# Reading a minibinder's interface with a lytic transglycosylase

The surface this binder covers on a lytic transglycosylase from Enterobacterales is a largely nonpolar patch with charged edges. It spans the target's N-terminal helix and the loop after it, a neighboring helix, and the last helix with its tail.

Target sequence, possibly one domain of the protein: MPAEVLAAQIWQESRGSLGASTVNGGNGLQDSGLMQVNSNTFADLQRKNPDLLGPDADPNSPRDNIMAGALYMKEQLNAFDGNMGAALRAYNSGPNNVNLNDLSDISKTGTGDATYVDKVLNFANIIKTGQGELPA

Starting minibinder, 74 residues: DDDDDDDDDDDDKKLIKKYLKKYKYFFKALKEVLEDLDFSEDEIIDVGLRTFQRIFNVKVNKKVFKKEFDKIFN

This is the structural model for those sequences.
Amino acid sequence: MPAEVLAAQIWQESRGSLGASTVNGGNGLQDSGLMQVNSNTFADLQRKNPDLLGPDADPNSPRDNIMAGALYMKEQLNAFDGNMGAALRAYNSGPNNVNLNDLSDISKTGTGDATYVDKVLNFANIIKTGQGELPA
Amino acid sequence: DDDDDDDDDDDDKKLIKKYLKKYKYFFKALKEVLEDLDFSEDEIIDVGLRTFQRIFNVKVNKKVFKKEFDKIFN
Repeated sequence: MPAEVLAAQIWQESRGSLGASTVNGGNGLQDSGLMQVNSNTFADLQRKNPDLLGPDADPNSPRDNIMAGALYMKEQLNAFDGNMGAALRAYNSGPNNVNLNDLSDISKTGTGDATYVDKVLNFANIIKTGQGELPA
Repeated sequence: DDDDDDDDDDDDKKLIKKYLKKYKYFFKALKEVLEDLDFSEDEIIDVGLRTFQRIFNVKVNKKVFKKEFDKIFN
């Protein structure tokens, strides 16, 4: 999994709350910035990756939440043979809900962002190449 | 004009320190996860630096970034 893709996903999930880390002494990456890993997926990842998500791993902890997101994304990359766009759609909408002919298609889930794949790939490429600007 | 011949490294240091502390949970989480996924220190610093420069639309010295990043998160 490319590090710039992980950075782009975290930024995409939390960009509106990046500065909120200083407010009220909270964890900073609270509900608005979380990597959208549901409890069943978190538990599955924890079972599969006990070295990275130990038995005390907490989905409300920023590190454990983002680690779960990274591990889930690695599973999607494997499931889609390294197709980054398909893996990102699978990450956002679930692996059973990927339309390989239209990666913006979220018609079955209600939980996805139609623009997620394009935004994350664009951010990751900007980070990788140093060309372009991230959205304000 | 108070040009004290401060080099770009001192200006970079102030900017880096300000934004890494302001967004510490983002950069800390990124560092910790990439470390545990066996990314090298150089890879982590590279992605951290490039992300920083693109988010804030700035260019900063890599050695200064690494030094301040390490001070805050190590």

The binder's first helix lies across target Leu6, Ile10, Arg63, Ile66 and Met67, while its second runs from target Ala3 toward Ile127 and Leu134. All structures and outcomes here are computed rather than measured, with each effect judged by comparing modelled interfaces. Every round makes substitutions in the current lead, the best design so far.

## The target's last helix and the flanks of the patch

Round 1, F39W+R54L, comes out behind the starting design in the prediction. In the binder's loop, Trp39 meets target Ala3 just as phenylalanine does. Binder Leu54 finds nonpolar company in target Phe123 and Ile127, but gives up arginine's contact with Gly130 and its hydrogen bond to the Gly132 backbone. Losing that polar attachment may be the cost, though paired substitutions cannot be judged separately.

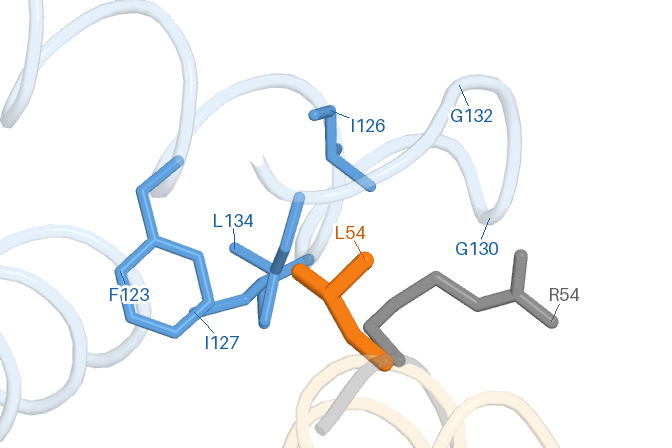
R54L is shown among target Phe123, Ile127, Gly132 and Leu134, with the old side chain gray, the new one orange and target residues blue. Only one of the repeated predictions is pictured each time, with dashes for its possible hydrogen bonds; the text follows the consensus of the predictions, so the two can differ.

Round 2 makes L34V+R50Y and also falls behind. The shorter binder Val34 loses target Ala3 and only grazes Leu6. Binder Tyr50 stays against target Ile127 but lacks arginine's hydrogen bond to the Lys128 backbone. The whole binder shifts, so the effects extend beyond these positions.

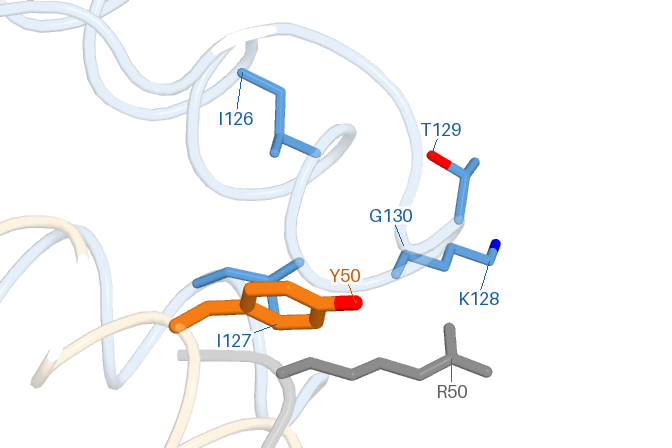
R50Y sits beside target Ile127 and Lys128.

With D36H+R50F, round 3 lands far behind. The substitutions remove binder Asp36's salt bridge to target Arg63 and binder Arg50's hydrogen bond to the target backbone. The variant cannot be placed reliably on the target, so what the new side chains touch is unknown.

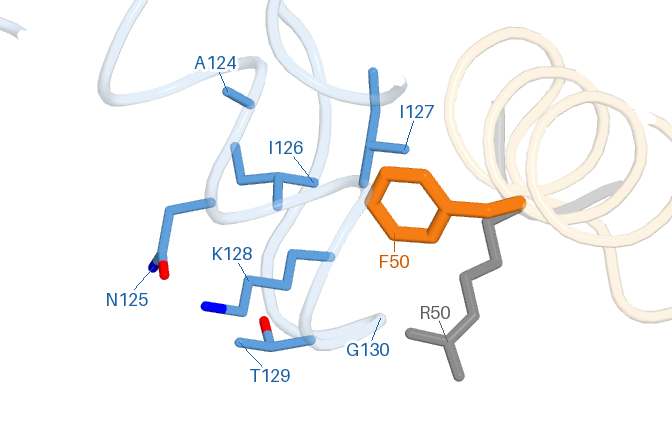
R50F is laid onto the earlier design's pose, near target Ile127 and Lys128.

Round 4, F26M+N57R, comes out far ahead in the prediction and becomes the current lead. Binder Phe26 touches target Ile10, Trp11 and Leu18, whereas the flexible Met26 keeps Ile10 and trades the others for Gly16. Nearby, binder Tyr25 and Ala29 gain target Pro62 and Arg63, respectively. At binder position 57, asparagine's hydrogen bond to target Glu133 gives way to an arginine salt bridge. A better-seated first helix, the charge pair, or both could explain the gain.

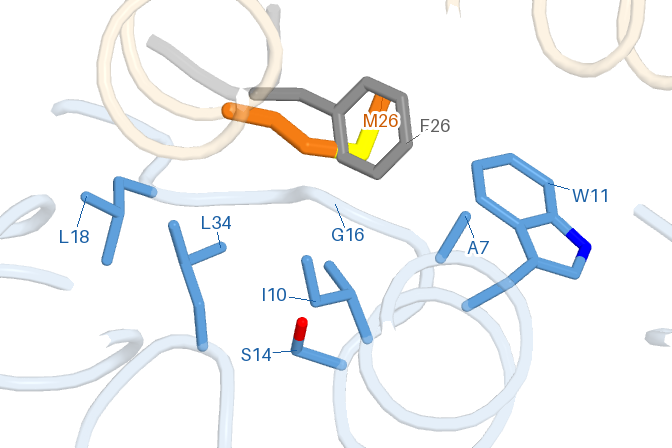
F26M is drawn with target Ile10, Trp11, Gly16 and Leu18.

## Around target Trp11 and Leu134

In round 5, R50E+I55W finishes far behind the new lead. Binder Glu50 still touches target Ile127, but a carboxylate cannot donate the hydrogen bond that arginine gives to the Lys128 backbone. Binder Ile55 spans target Trp11 and Leu134, while the bulkier tryptophan exchanges Leu134 for Ile10. Both changes plausibly loosen the hold on the target's C-terminal end.

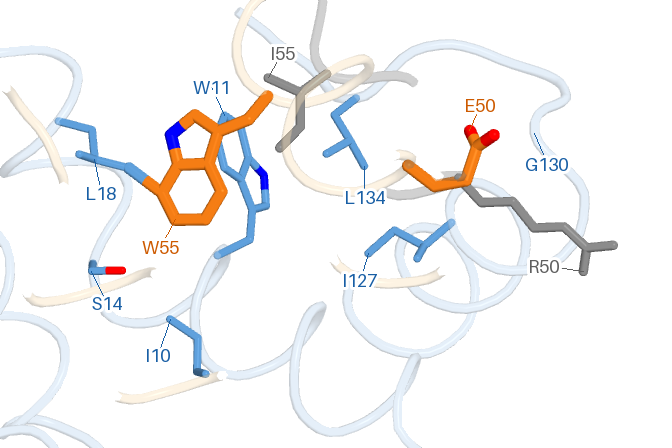
I55W and R50E appear with target Ile10, Trp11, Ile127 and Leu134.

The prediction puts round 6, F39A+I55L, far behind as well. Binder Ala39 loses the ring that reaches target Ala3. Binder Leu55 keeps target Trp11 and Leu134 and adds Phe123, while binder Tyr25 comes away from target Leu18 and Pro62. The emptied loop position or leucine's different branching may be unsettling the fit.

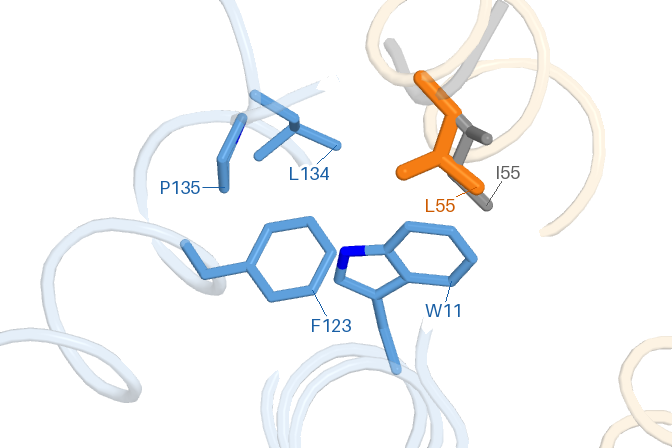
I55L lies near target Trp11, Phe123 and Leu134.

Round 7 tries T51Q+R57L and comes out about level, so the current lead stays. Where binder Thr51 only brushes the target, glutamine reaches the backbone of target Ala7 with a hydrogen bond. Binder Leu57 remains against target Glu133 without the salt bridge. A gain may offset a loss, or neither may matter much.

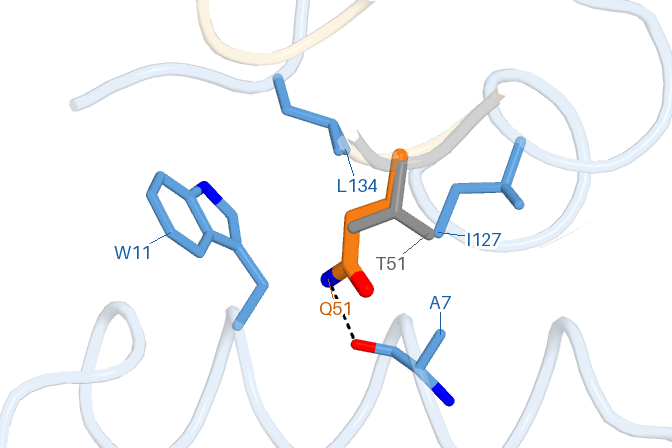
T51Q is shown with target Ala7, Trp11, Ile127 and Leu134.

## The Arg63 helix and the target's tail

V33I+L34K leaves round 8 far behind the current lead. Binder Ile33 meets the same target residues as valine: Arg63, Ile66 and Met67. Binder Lys34 loses leucine's contact with target Ala3, and binder Leu37 moves from target Met67 to Ala70. A charge may suit this nonpolar spot poorly, though isoleucine's extra bulk could also contribute.

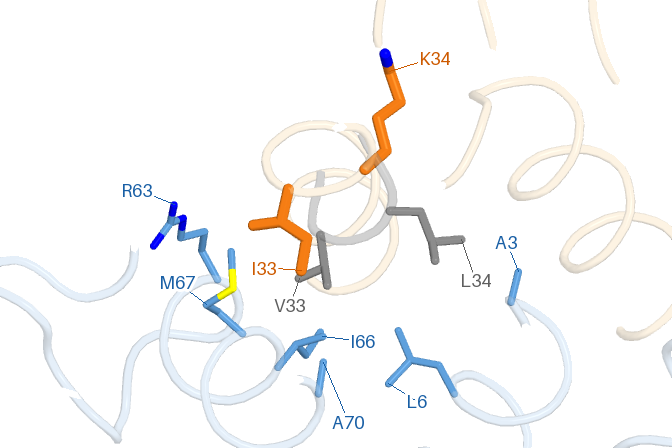
V33I and L34K are drawn with target Ala3, Arg63, Ile66 and Met67.

Round 9, D36M+R54H, also trails by a wide margin. Binder Met36 replaces the salt bridge to target Arg63 with packing against Leu52, Arg63 and Met67. Binder His54 retains only target Ile126, losing the hydrogen bonds to the Gly132 and Leu134 backbones. The added nonpolar contact apparently does not repay these polar losses.

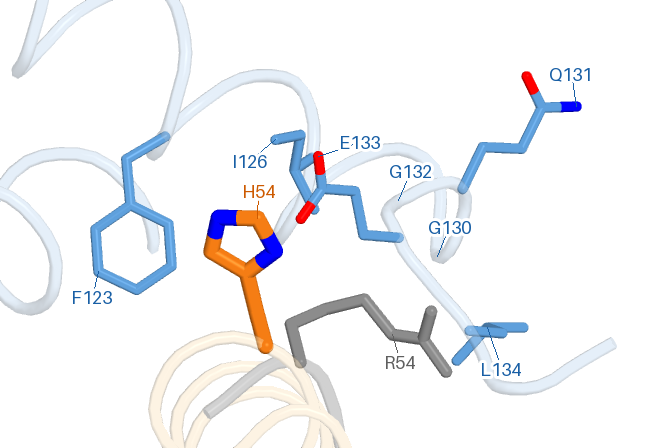
R54H sits by target Ile126, Gly132 and Leu134.

## The Gly16 loop and the length of the binder's first helix

Round 10 brings Y23L+D38G, which comes out ahead in the prediction and is carried forward as the current lead. Binder Leu23 keeps tyrosine's contact with target Gly16 and drops Trp11. Binder position 38 has no lasting target contact before or after. Glycine might ease the turn out of the first helix, but the contacts do not explain the gain.

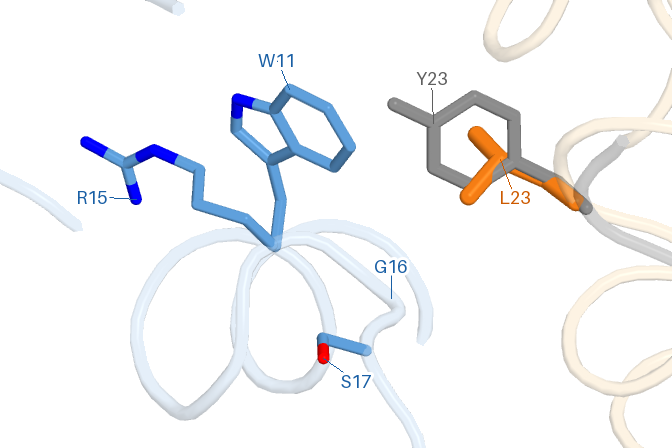
Y23L appears beside target Trp11, Arg15 and Gly16.

In round 11, L23I+R50Y falls far behind this lead. Binder Ile23, branched closer to its backbone than leucine, no longer holds target Gly16. Binder Tyr50 rests on target Ile127 and Gly130 but again lacks the hydrogen bond to Lys128. The echo of round 2 suggests that a ring is a poor stand-in for this arginine.

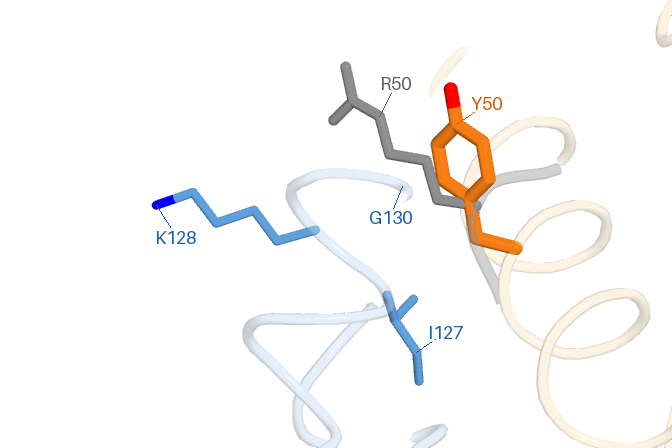
R50Y is shown with target Ile127, Lys128 and Gly130.

Round 12, L34A+L37Y, ends far behind too. Binder Ala34 loses target Ala3, while binder Tyr37 keeps target Met67 and adds Ala70. Alanine thus shares with valine and lysine a failure to reach Ala3, which suggests that leucine's nonpolar reach matters, although the larger residue at 37 may share the blame.

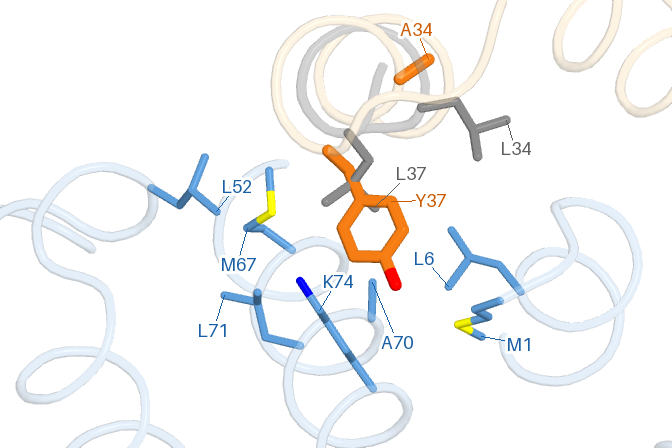
L37Y and L34A are drawn with target Leu6, Met67 and Ala70.

## The charged edges at target Arg63 and Glu133

For round 13, the prediction places V33D+R54K far behind. Binder Asp33 gains a salt bridge to target Arg63 and a hydrogen bond to the Met67 backbone, but it puts a charge against nonpolar Ile66 and Met67, where shedding water is probably costly. Binder Lys54 hydrogen-bonds to the backbones of target Gly130 and Gly132, yet loses arginine's hold on Leu134. New polar bonds do not guarantee a better interface.

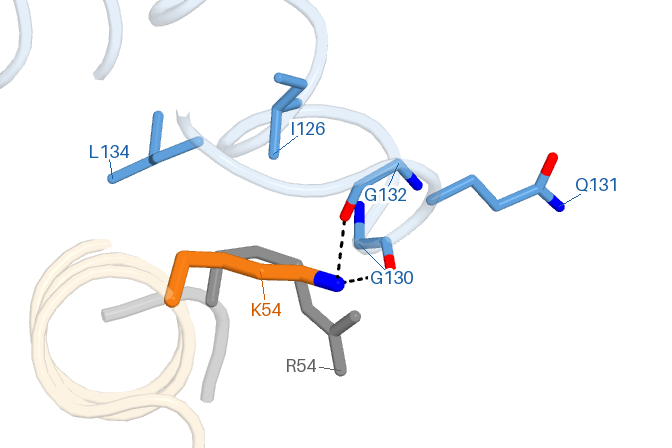
R54K lies alongside target Gly130, Gly132 and Leu134.

Round 14 makes L37V+R57D and comes out behind. Binder Val37 still touches target Met67. Binder Asp57 sets a negative charge beside target Glu133, losing both the salt bridge and a hydrogen bond to the Leu134 backbone. Repulsion is a reasonable reading, since the variant with neutral leucine here holds level in round 7.

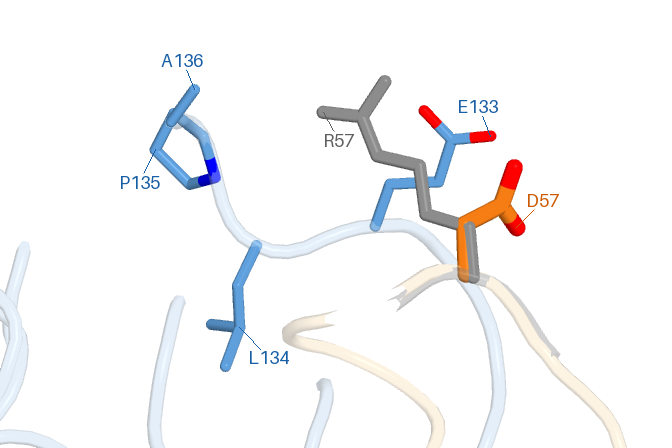
R57D appears next to target Glu133 and Leu134.

## The target's N-terminal region and Pro62

D6G+F39Y, in round 15, finishes roughly even with the current lead and is not kept. Binder position 6 makes no consistent target contact in either form. Binder Tyr39 keeps target Ala3 and exchanges contact with Pro2 for a hydrogen bond to the Met1 backbone, apparently a fair trade.

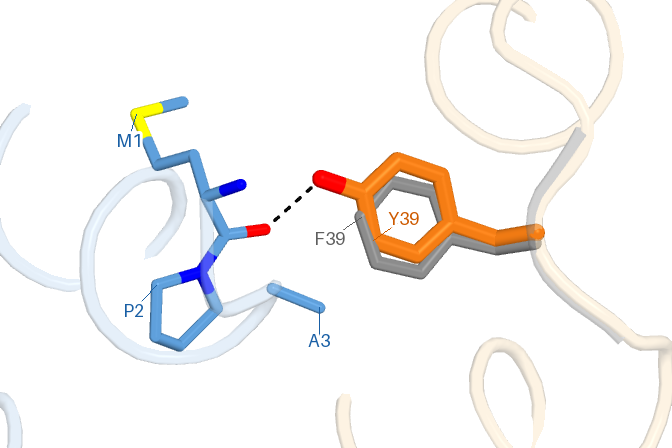
F39Y is shown with target Met1, Pro2 and Ala3.

Round 16, M26F+R57N, drops far behind in the prediction. Binder Phe26 returns to target Trp11 and Leu18 and leaves Gly16, while binder Asn57 touches target Glu133 with no salt bridge. This reversal of round 4 supports the value of Met26 and Arg57 together, still without separating them.

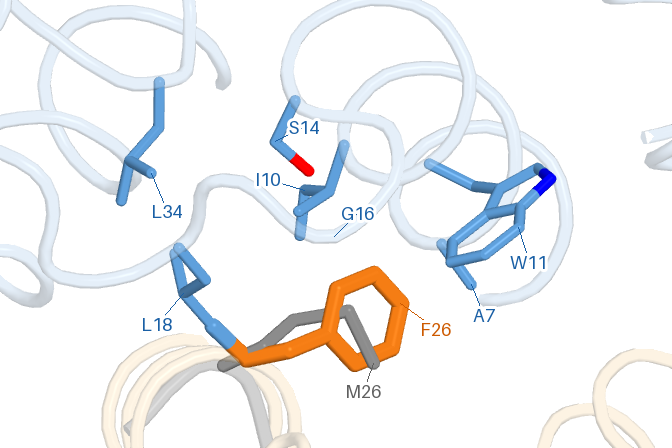
M26F sits among target Ile10, Trp11, Gly16 and Leu18.

Round 17 tries A29G+V64A and ends in a near tie, leaving the current lead in place. Without alanine's methyl group, binder Gly29 loses target Pro62 and only skims Arg63 and Ile66. Binder position 64, in the third helix, has no stable target contact either way. Ala29's packing therefore seems to contribute little.

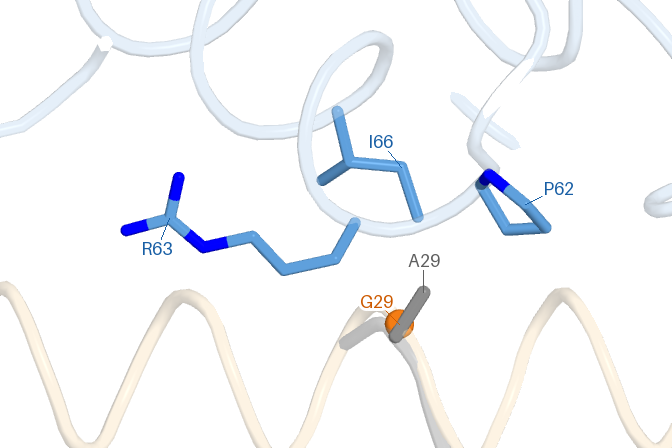
A29G is drawn with target Pro62, Arg63 and Ile66.

In round 18, Y25S+F39Y comes out about level and is not adopted. Binder Ser25 keeps target Leu18 but loses Pro62, and binder Tyr39 again hydrogen-bonds to the target's Met1 backbone. The ring at position 25 appears dispensable, at least alongside Tyr39.

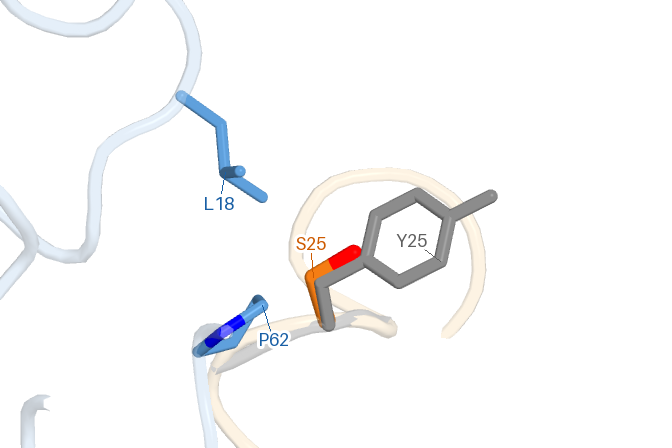
Y25S appears with target Leu18 and Pro62.

## What this surface wants from a binder

The best design overall is the lead from round 10. It carries Y23L+F26M+D38G+N57R and comes out far ahead of the start, with a confidently predicted interface.

Final sequence: DDDDDDDDDDDDKKLIKKYLKKLKYMFKALKEVLEDLGFSEDEIIDVGLRTFQRIFRVKVNKKVFKKEFDKIFN

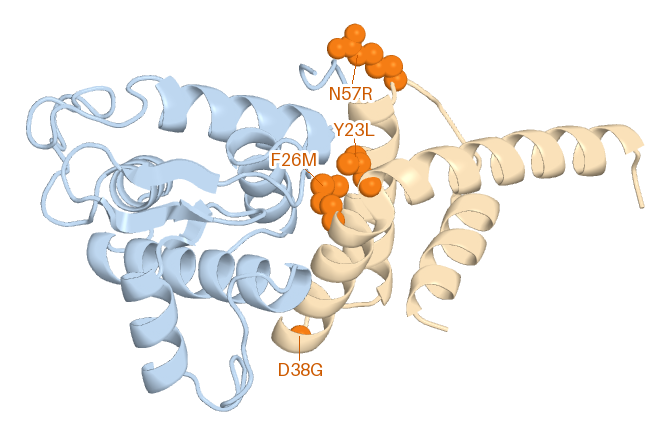
The whole final complex shows the target in pale blue and the binder in pale orange, with side chains that differ from the start as orange spheres.

Because every round pairs substitutions, preferences at single positions remain inferences. The predictions most clearly favor flexible binder Met26, against target Ile10 and Gly16, together with binder Arg57 beside target Glu133. They also favor binder Leu23 and Gly38 as a pair.

Across the nonpolar patch, they favor closely fitted hydrophobic side chains on the binder: Val33 and Leu37 by target Met67, Leu34 and a phenylalanine or tyrosine at 39 by target Ala3, and Ile55 between target Trp11 and Leu134. At the edges they favor polar partners, with binder Asp36 opposite target Arg63, and binder Arg50 and Arg54 donating hydrogen bonds to the target backbone at Lys128 and Gly132. Binder positions 25 and 29 appear to tolerate smaller residues.

The changes to avoid, on these predictions, are replacing binder Arg50 or Arg54, giving up Asp36's salt bridge, putting a charge at 33 or 34, shortening Leu34, removing the ring at 39, reshaping Ile55, and facing target Glu133 with another acid.